Substitutions in a nanobody modelled against a halobacterial DNA polymerase beta domain

The target, a DNA polymerase beta domain protein region from Halobacteria: MFQAPVRAFVHRVRESVEEADAIEGLVGIVVFGSVARGTADRGSDIDLFVVVDGDRTTARRLVTDVVGDLRGQRFDGDRFDFEPYVESAASAKRAREKLQEVFEEGLTVYGDDQLQSIRKAVFADE

The starting nanobody: DVQLQASGGGSVQAGGSLRLSCVASQNISSIPILGWYRQVPGSQRERVALILGSYIEYAGSVEGRFTISRDNAKNSIYLQMNNLKPEDSAVYYCRAKRGSDYWGQGTQVTVSS

Predicted structure:
């Protein structure tokens, strides 16, 4: 049910992020919430956490535009609502509590080596 | 496939203005990546201006002097070039990308001292 819209989200975000000079790269995308837990139904939002290396404000704008486009599409006859959360690698500590929740329950659908470094940093302060 | 036709190039003295146009064969409202690039012989093609949905980005060398815009009703993208300098002399190419990349044929801009 959710594989196709999630793949579309990942593809579109990667494409946009790769083009913007204000963003050095896409660090990761993690699905969380009811979709990640396997409890989602047709009325559920797709919760997505996006981490970039670069300007967070630009990244939020790009992701918002992607969600707007995808909301107008059908995937096997269904439409989906996306709930994106966008952070930069530089500001990950300010979102530490949210990132801990995301990493504990989430499914990584895109990630590079920098995502693992962020995961370690988020949990390192015991 | 998206076909792109670029026009509006020409010769102008430094300080002058030109407006480039690029007409697309498909509705550009559905194309997520639109831009203008330029190339001097012997160099790599460089980005001048980019539209990503609602986000617009310029090369530092042209910011404040060039303005990219689009008119979805005319399936066109534009580059308004003001206060032109000899360094702006190049062939200018419009670009559209949705998965595959599509390029215009180019239009020559020549700026003399």
């Amino acid at each position: 049910m959710f594989q196709a819209p999630v793949r579309a989200f990942v593809h579109r975000v990667r494409e946009s992020v790769e083009e913007a000079d204000a963003i050095e790269g896409l660090v990761g995308i993690v699905v969380f919430g009811s979709v990640a837990r396997g409890t989602a139904d047709r009325g559920s939002d797709i919760d997505l956490f996006v981490v970039v290396d670069g300007d967070r404000t630009t990244a939020r704008r790009l992701v918002t535009d992607v969600v707007g486009d995808l909301r107008g599409q059908r995937f096997d006859g269904d439409r989906f609502d996306f709930e994106p959360y966008v952070e930069s690698a530089a500001s990950a500590k300010r979102a530490r509590e949210k990132l801990q929740e995301v990493f504990e329950e989430g499914l990584t659908v895109y990630g590079d080596d920098q995502l693992q470094s962020i995961r370690k940093a988020v949990f390192a302060d015991e | 496939d998206v076909q792109l036709q670029a026009s509006g190039g020409g010769s102008v003295q430094a300080g002058g203005s030109l407006r480039l146009s690029c007409v697309a064969s498909q509705n550009i409202s559905s194309i997520p990546i639109l831009g203008w690039y330029r190339q001097v012989p012997g160099s790599q093609r460089e980005r001048v201006a980019l539209i990503l949905g609602s986000y617009i980005e310029y090369a530092g060398s042209v910011e404040g002097r060039f303005t990219i815009s689009r008119d979805n009703a005319k399936n066109s993208i534009y580059l308004q070039m003001n206060n032109l300098k000899p360094e702006d002399s190049a062939v200018y190419y419009c670009r559209a990308k949705r998965g595959s990349d599509y390029w215009g044929q180019g239009t020559q801009v020549t700026v003399s001292s």

The site was a largely helical, acidic surface. One stretch of the target ran from His11 through Glu15, Glu18 and Glu19 into a loop carrying Asp21, and another ran from Thr58 through Leu62 and Asp65 to Asp69. The starting binder met this surface with all three CDRs and the framework residue Arg47. Residues are numbered sequentially along each chain, without an antibody numbering scheme. All structures and outcomes were computed, and none was measured experimentally. The starting design served as the first lead.

(1) L52V + K97R was annotated as affinity-enhancing in the prediction. In CDR2, Leu52 had rested against the target's Glu19, Ala20 and Leu62, whereas the smaller Val52 sat against Ser16 and Leu62. In CDR3, Lys97 had paired only with target Glu19, while Arg97 formed salt bridges with Glu15, Glu18 and Glu19. Arginine's broad guanidinium group plausibly suited this acidic cluster, although the two contributions could not be separated. The variant became the current lead.

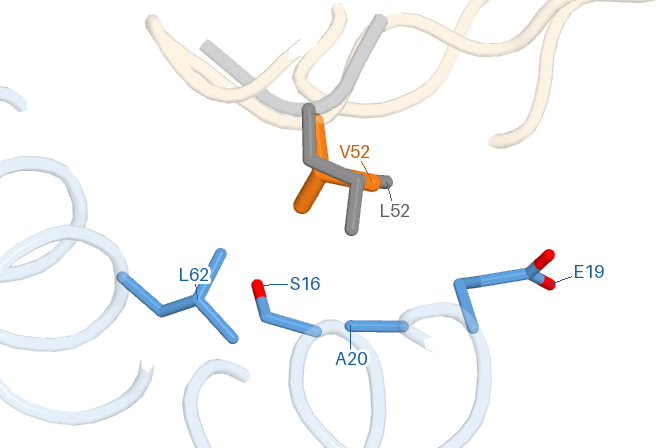
L52V near target Ser16, Glu19, Ala20 and Leu62, with the old side chain in gray, the new one in orange and target residues in blue. Here and below, any dashes link polar atoms that lie close in one sampled model; the text counts only contacts that most of the models share.

(2) Introducing P32Y gave a decline in predicted binding. Pro32 in CDR1 had touched the target's Arg12, and tyrosine kept that contact while also reaching Asp65. However, binder Ser54 lost a backbone hydrogen bond to target Arg61. The contacts did not clearly explain the decline, and proline was retained.

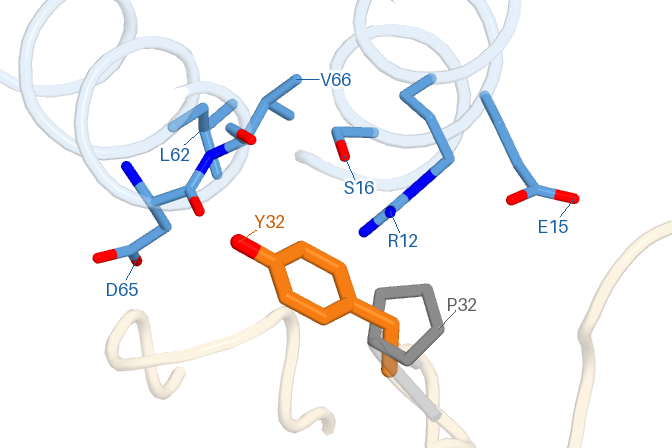
P32Y among target residues including Arg12, Glu15 and Asp65.

(3) Against the target, the S29A variant was predicted to perform on par with the current lead. Neither serine nor alanine at this CDR1 position made a lasting target contact, so the hydroxyl appeared to contribute little. The bond from binder Ser54 to target Arg61 disappeared here too, suggesting that it mattered little. The lead was unchanged.

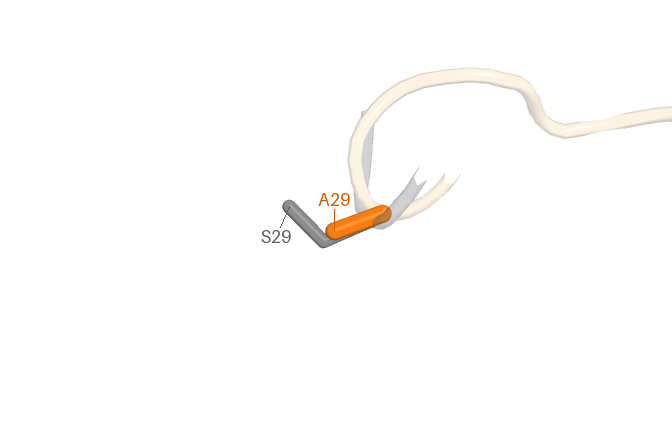
S29A, with no target residue near enough to be drawn.

(4) L50I was predicted to enhance affinity. Both side chains at this CDR2 position lay against the target's Glu19. Elsewhere, binder Glu57 regained a hydrogen bond to the backbone of target Ala22, and Ser54 lost its bond to Arg61. The beta-branched isoleucine may have fitted Glu19 better, though the contacts did not establish this. L50I was carried forward.

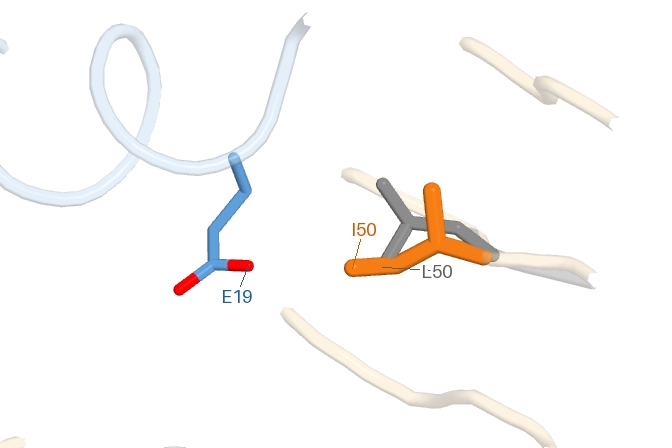
L50I beside target Glu19.

(5) With G99F introduced, modelled binding declined. Gly99 in CDR3 had hydrogen-bonded through its backbone to the target's Glu15. Phenylalanine preserved that bond and added a contact with target His11, but the ring may have crowded the site or restricted a loop that relied on glycine's flexibility. Glycine was kept.

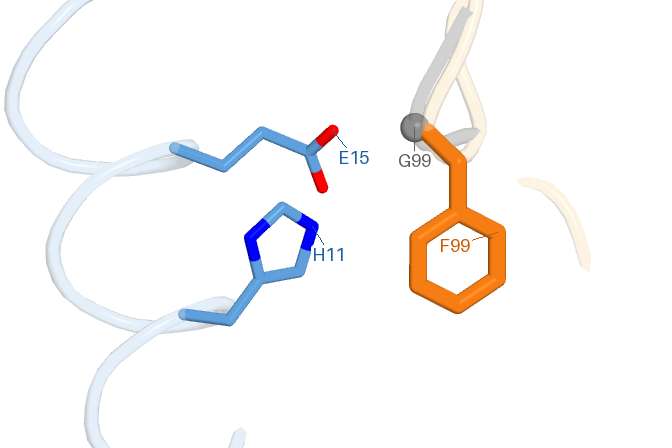
G99F with target His11 and Glu15.

(6) The S54L variant performed far worse than the current lead in the prediction. Ser54 in CDR2 had hydrogen-bonded to the target's Asp65 through both backbone and side chain. Leucine kept only the backbone bond, and binder Tyr55 lost contact with target Arg61. Replacing a hydroxyl with a bulky hydrocarbon beside a carboxylate was the likely cost, and the substitution was dropped.

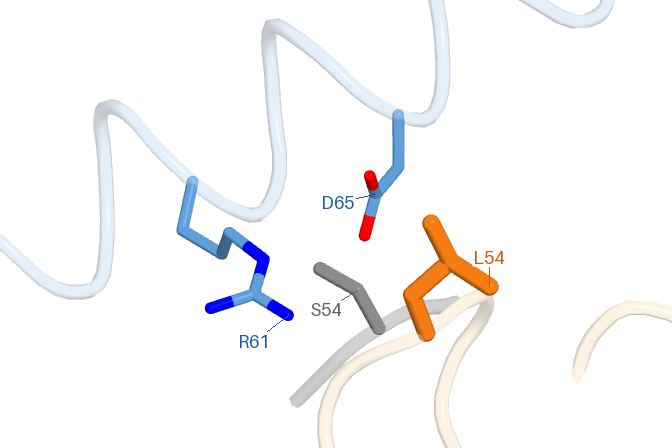
S54L with target Arg61 and Asp65.

(7) G99L was annotated as strongly reducing predicted affinity. Like phenylalanine, leucine reached the target's His11 and maintained the backbone bond to Glu15, while binder Glu57 lost its bond to target Ala22. With both an aromatic and an aliphatic replacement disfavored, the position appeared to need glycine's small size or backbone freedom. The lead was unchanged.

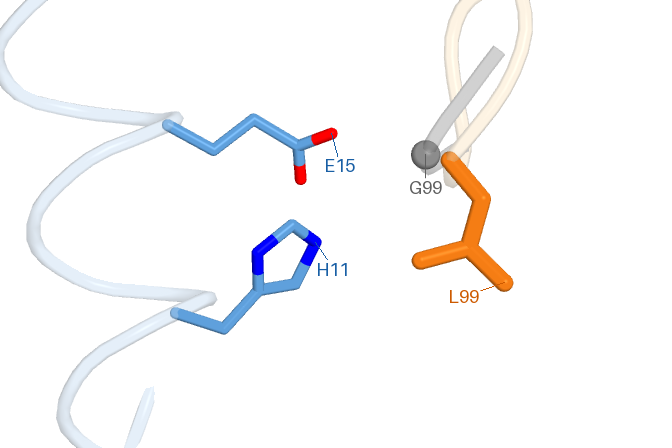
G99L with target His11 and Glu15.

(8) Introducing G53Y improved predicted binding. Gly53 in CDR2 had only grazed the target's Asp65, whereas tyrosine lay across Asp65, Val66 and Asp69 and hydrogen-bonded to Asp69. Binder Arg98 also gained a salt bridge to Asp69 and settled against target Arg12, despite their like charges. Filling this space with a ring and a hydroxyl apparently outweighed losses elsewhere, including the contact of binder Pro32 with Arg12. This variant became the current lead.

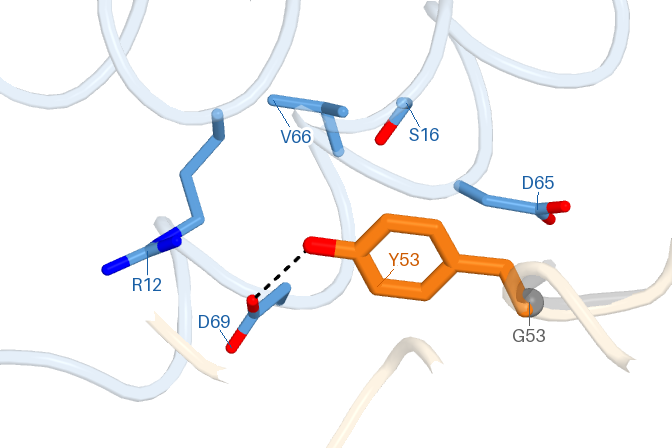
G53Y among target residues including Asp65, Val66 and Asp69.

(9) The Y53K + R95K variant was predicted to perform far worse than the current lead. Tyr53 had covered the target helix around Val66, and Arg95 in CDR3 had formed a salt bridge with target Glu19. The variant could not be placed reliably on the target, so its contacts were unknown and this comparison could not apportion the loss. Neither substitution was kept.

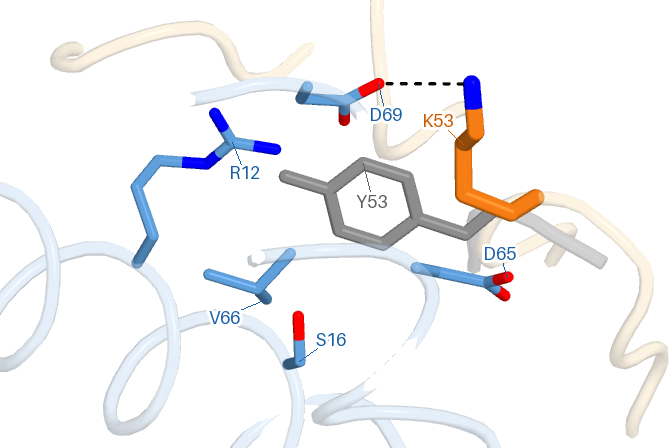
Y53K in the region of target Asp65, Val66 and Asp69.

(10) P32Y, tested on the current lead, was annotated as neutral for predicted affinity. Pro32 now only brushed the target's Glu15, while tyrosine contacted Arg12 and Glu15 and hydrogen-bonded to the latter. Binder Arg98 lost its direct contact with Arg12 and its salt bridge to Asp69, which may have offset the gain. The difference from variant 2 suggested that the effect depended on surrounding residues. Proline stayed.

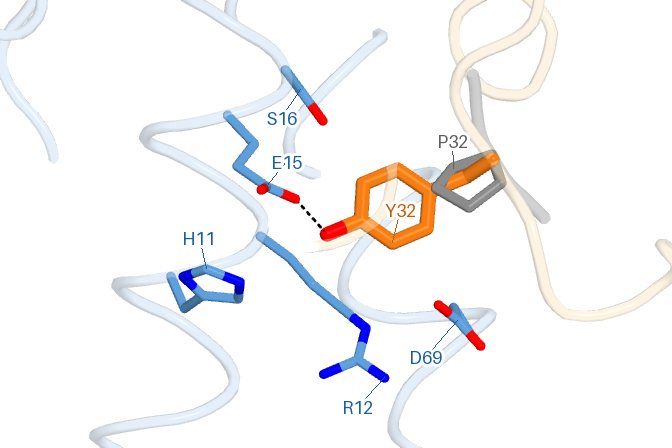
P32Y among target residues including Arg12, Glu15 and Asp69.

(11) Introducing S54T produced no appreciable shift in modelled binding. Threonine preserved serine's hydrogen bonds to the target's Asp65 and added bonds to Arg61, while binder Arg98 lost direct contact with target Arg12. Taken with S54L, this suggested that a small hydroxyl-bearing residue serving Asp65 was sufficient. Serine was retained.

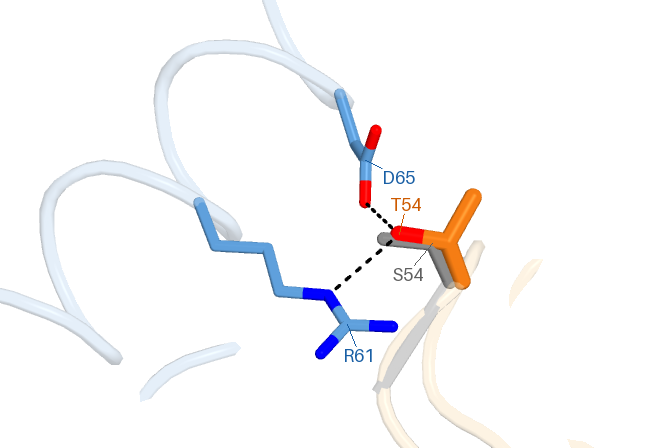
S54T with target Arg61 and Asp65.

(12) Against the target, the I50K variant was computed to perform far worse than the current lead. Where isoleucine had simply rested on the target's Glu19, lysine added a salt bridge and a hydrogen bond to its backbone. Binder Arg47 lost those same interactions and paired with target Asp21 instead. Lysine therefore seemed to displace an existing partner while sacrificing a branched hydrophobic side chain. Isoleucine was kept.

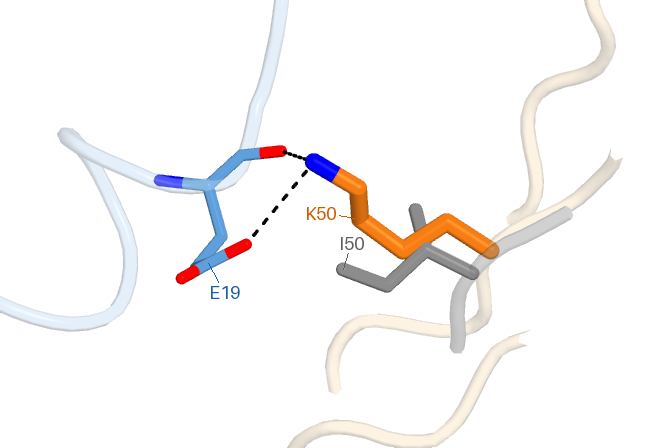
I50K beside target Glu19.

(13) R95K alone was predicted to reduce affinity. Lysine maintained the salt bridge to the target's Glu19, but binder Asp101 now lay close to that like-charged residue, and binder Arg98 lost its bridge to target Asp69. Arginine may have organized this charged region better than lysine could, and it remained in the lead.

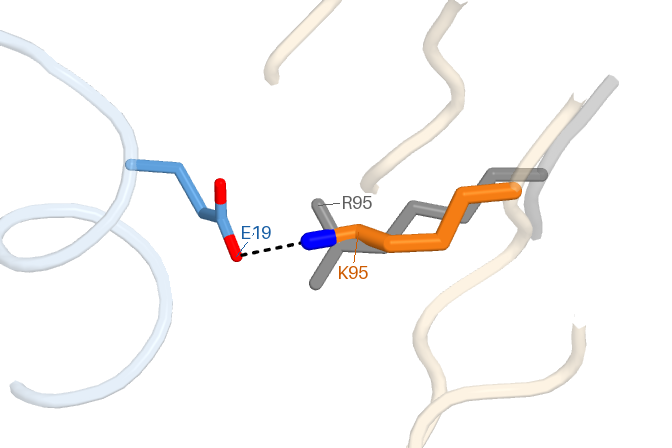
R95K beside target Glu19.

(14) Introducing V52L + R97K caused a large decline in predicted binding. This reversal of variant 1 exchanged position 52's contact with target Ser16 for one with Ala20. Lys97 bridged only to target Glu19, giving up the ionic pairs with Glu15 and Glu18, and binder Tyr53 lost its hydrogen bond to Asp69. The result supported keeping Val52 and Arg97 as a pair, again without isolating either.

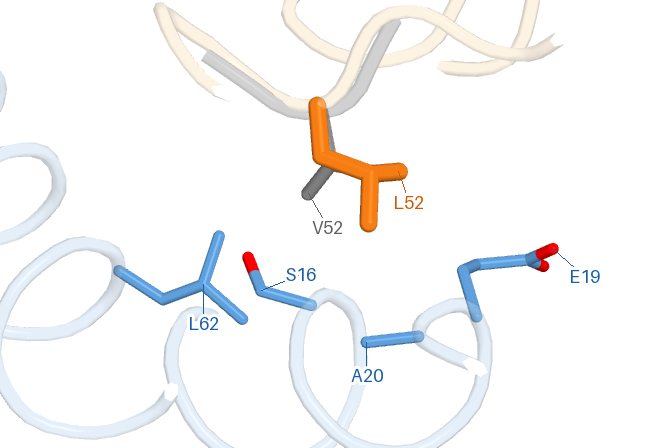
V52L with target Ser16, Glu19, Ala20 and Leu62.

(15) The E57M variant performed worse than the current lead in the model. Glu57 in CDR2 had hydrogen-bonded to the backbone of the target's Asp21, despite their shared negative charge. Methionine removed the repulsion and touched Ala20 and Asp21, but lost the hydrogen bond. The polar contact appeared to be worth more than relief of the charge conflict, and glutamate stayed.

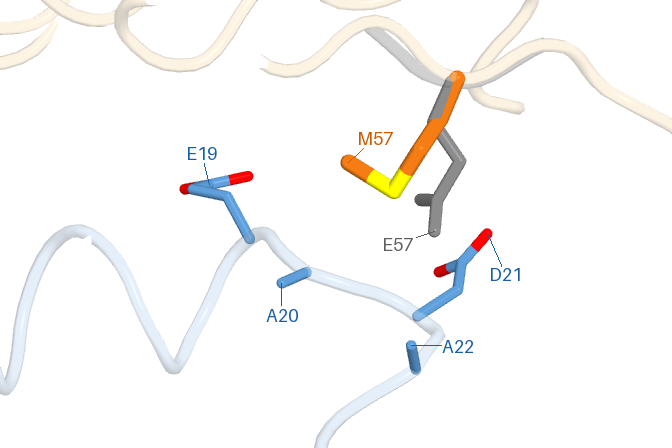
E57M beside target Glu19, Ala20, Asp21 and Ala22.

(16) Y53K alone was annotated as strongly affinity-reducing in the prediction. Lysine formed a salt bridge with the target's Asp69 and still touched Asp65, but no longer covered Val66. Binder Arg97 and Arg98 also lost close contact with target Glu15 and Arg12, respectively. A complementary charge apparently could not replace the ring's broad surface, so tyrosine was retained. Each half of variant 9 had thus been unfavorable separately.

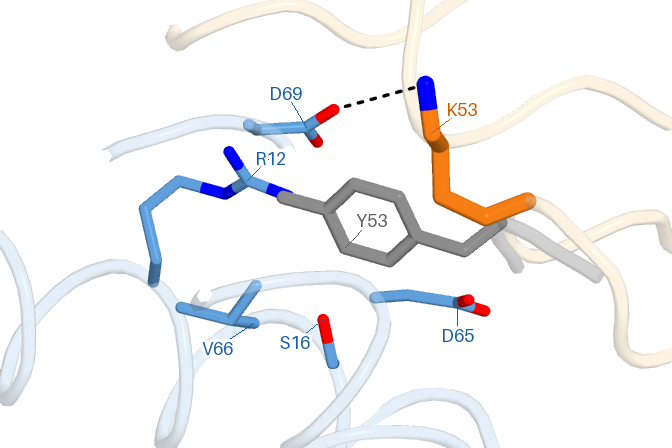
Y53K among target residues including Asp65, Val66 and Asp69.

(17) With I33H + R98K introduced, predicted binding declined sharply. His33 in CDR1 contacted the target's Glu15 and Glu19 as isoleucine had, but Lys98 held no stable contact where arginine had engaged target Arg12 and Asp69. Binder Gly99 lost its bond to Glu15, and Arg47 shifted its salt bridge from Glu19 to Asp21. Either the more polar residue at 33 or the shorter one at 98 could have been responsible, and neither was kept.

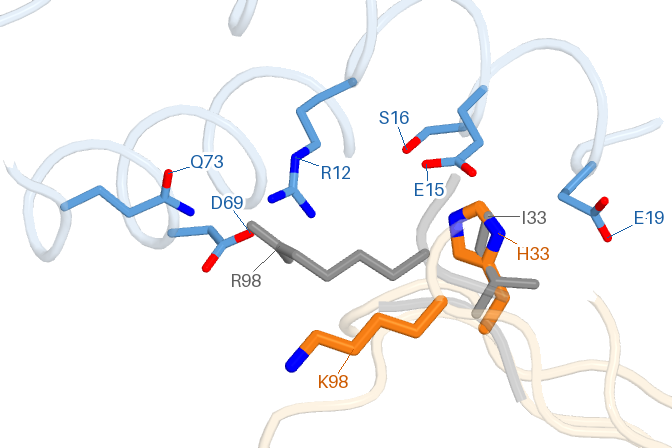
I33H + R98K among target residues including Arg12, Glu15, Glu19 and Asp69.

The best design overall was variant 8, which carried L50I + L52V + G53Y + K97R. It was predicted to bind far better than the starting nanobody, and its interface was modelled with confidence.

Final sequence: DVQLQASGGGSVQAGGSLRLSCVASQNISSIPILGWYRQVPGSQRERVAIIVYSYIEYAGSVEGRFTISRDNAKNSIYLQMNNLKPEDSAVYYCRARRGSDYWGQGTQVTVSS

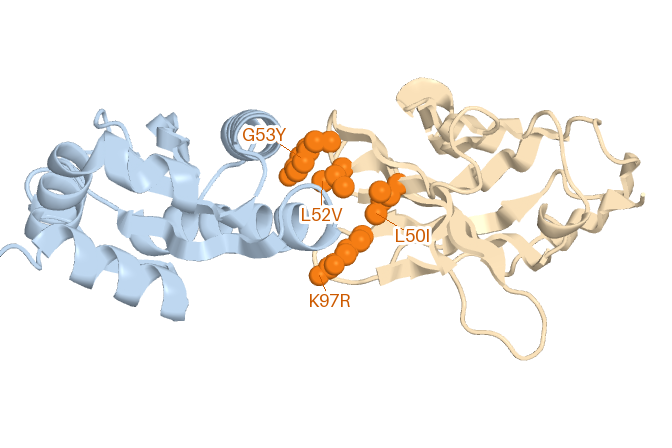
The whole final complex, with the target in pale blue, the binder in pale orange and side chains differing from the start as orange spheres.

For this target, the predictions favored a binder that surrounded the Glu15, Glu18 and Glu19 cluster with arginines and branched hydrophobic residues. Binder Arg47, Arg95 and Arg97 supplied the charge, while Ile33, Ile50 and Val52 supplied the nonpolar contact. The preferences for Val52 and Arg97, and for Ile33 and Arg98, rested on paired substitutions only.

On the target's other helix, the predictions favored tyrosine at binder position 53, covering Val66 and bonding to Asp69, and serine or threonine at 54 for Asp65. Binder Tyr55, which was never varied, lay against target Thr58 and Leu62, and Arg98 paired with Asp69. Glutamate was preferred to methionine at 57, where it bonded to the backbone of target Asp21, and glycine was preferred at 99.

The predictions argued against bulky hydrophobic residues at 54 and 99, and against lysine at 50, 53 and 95, even where it formed a salt bridge. Alanine at 29 and tyrosine at 32 offered no gain. On this acidic surface, an added contact or positive charge was not enough in itself, and the favored side chains appeared to be those that fitted without displacing their neighbors' main interactions.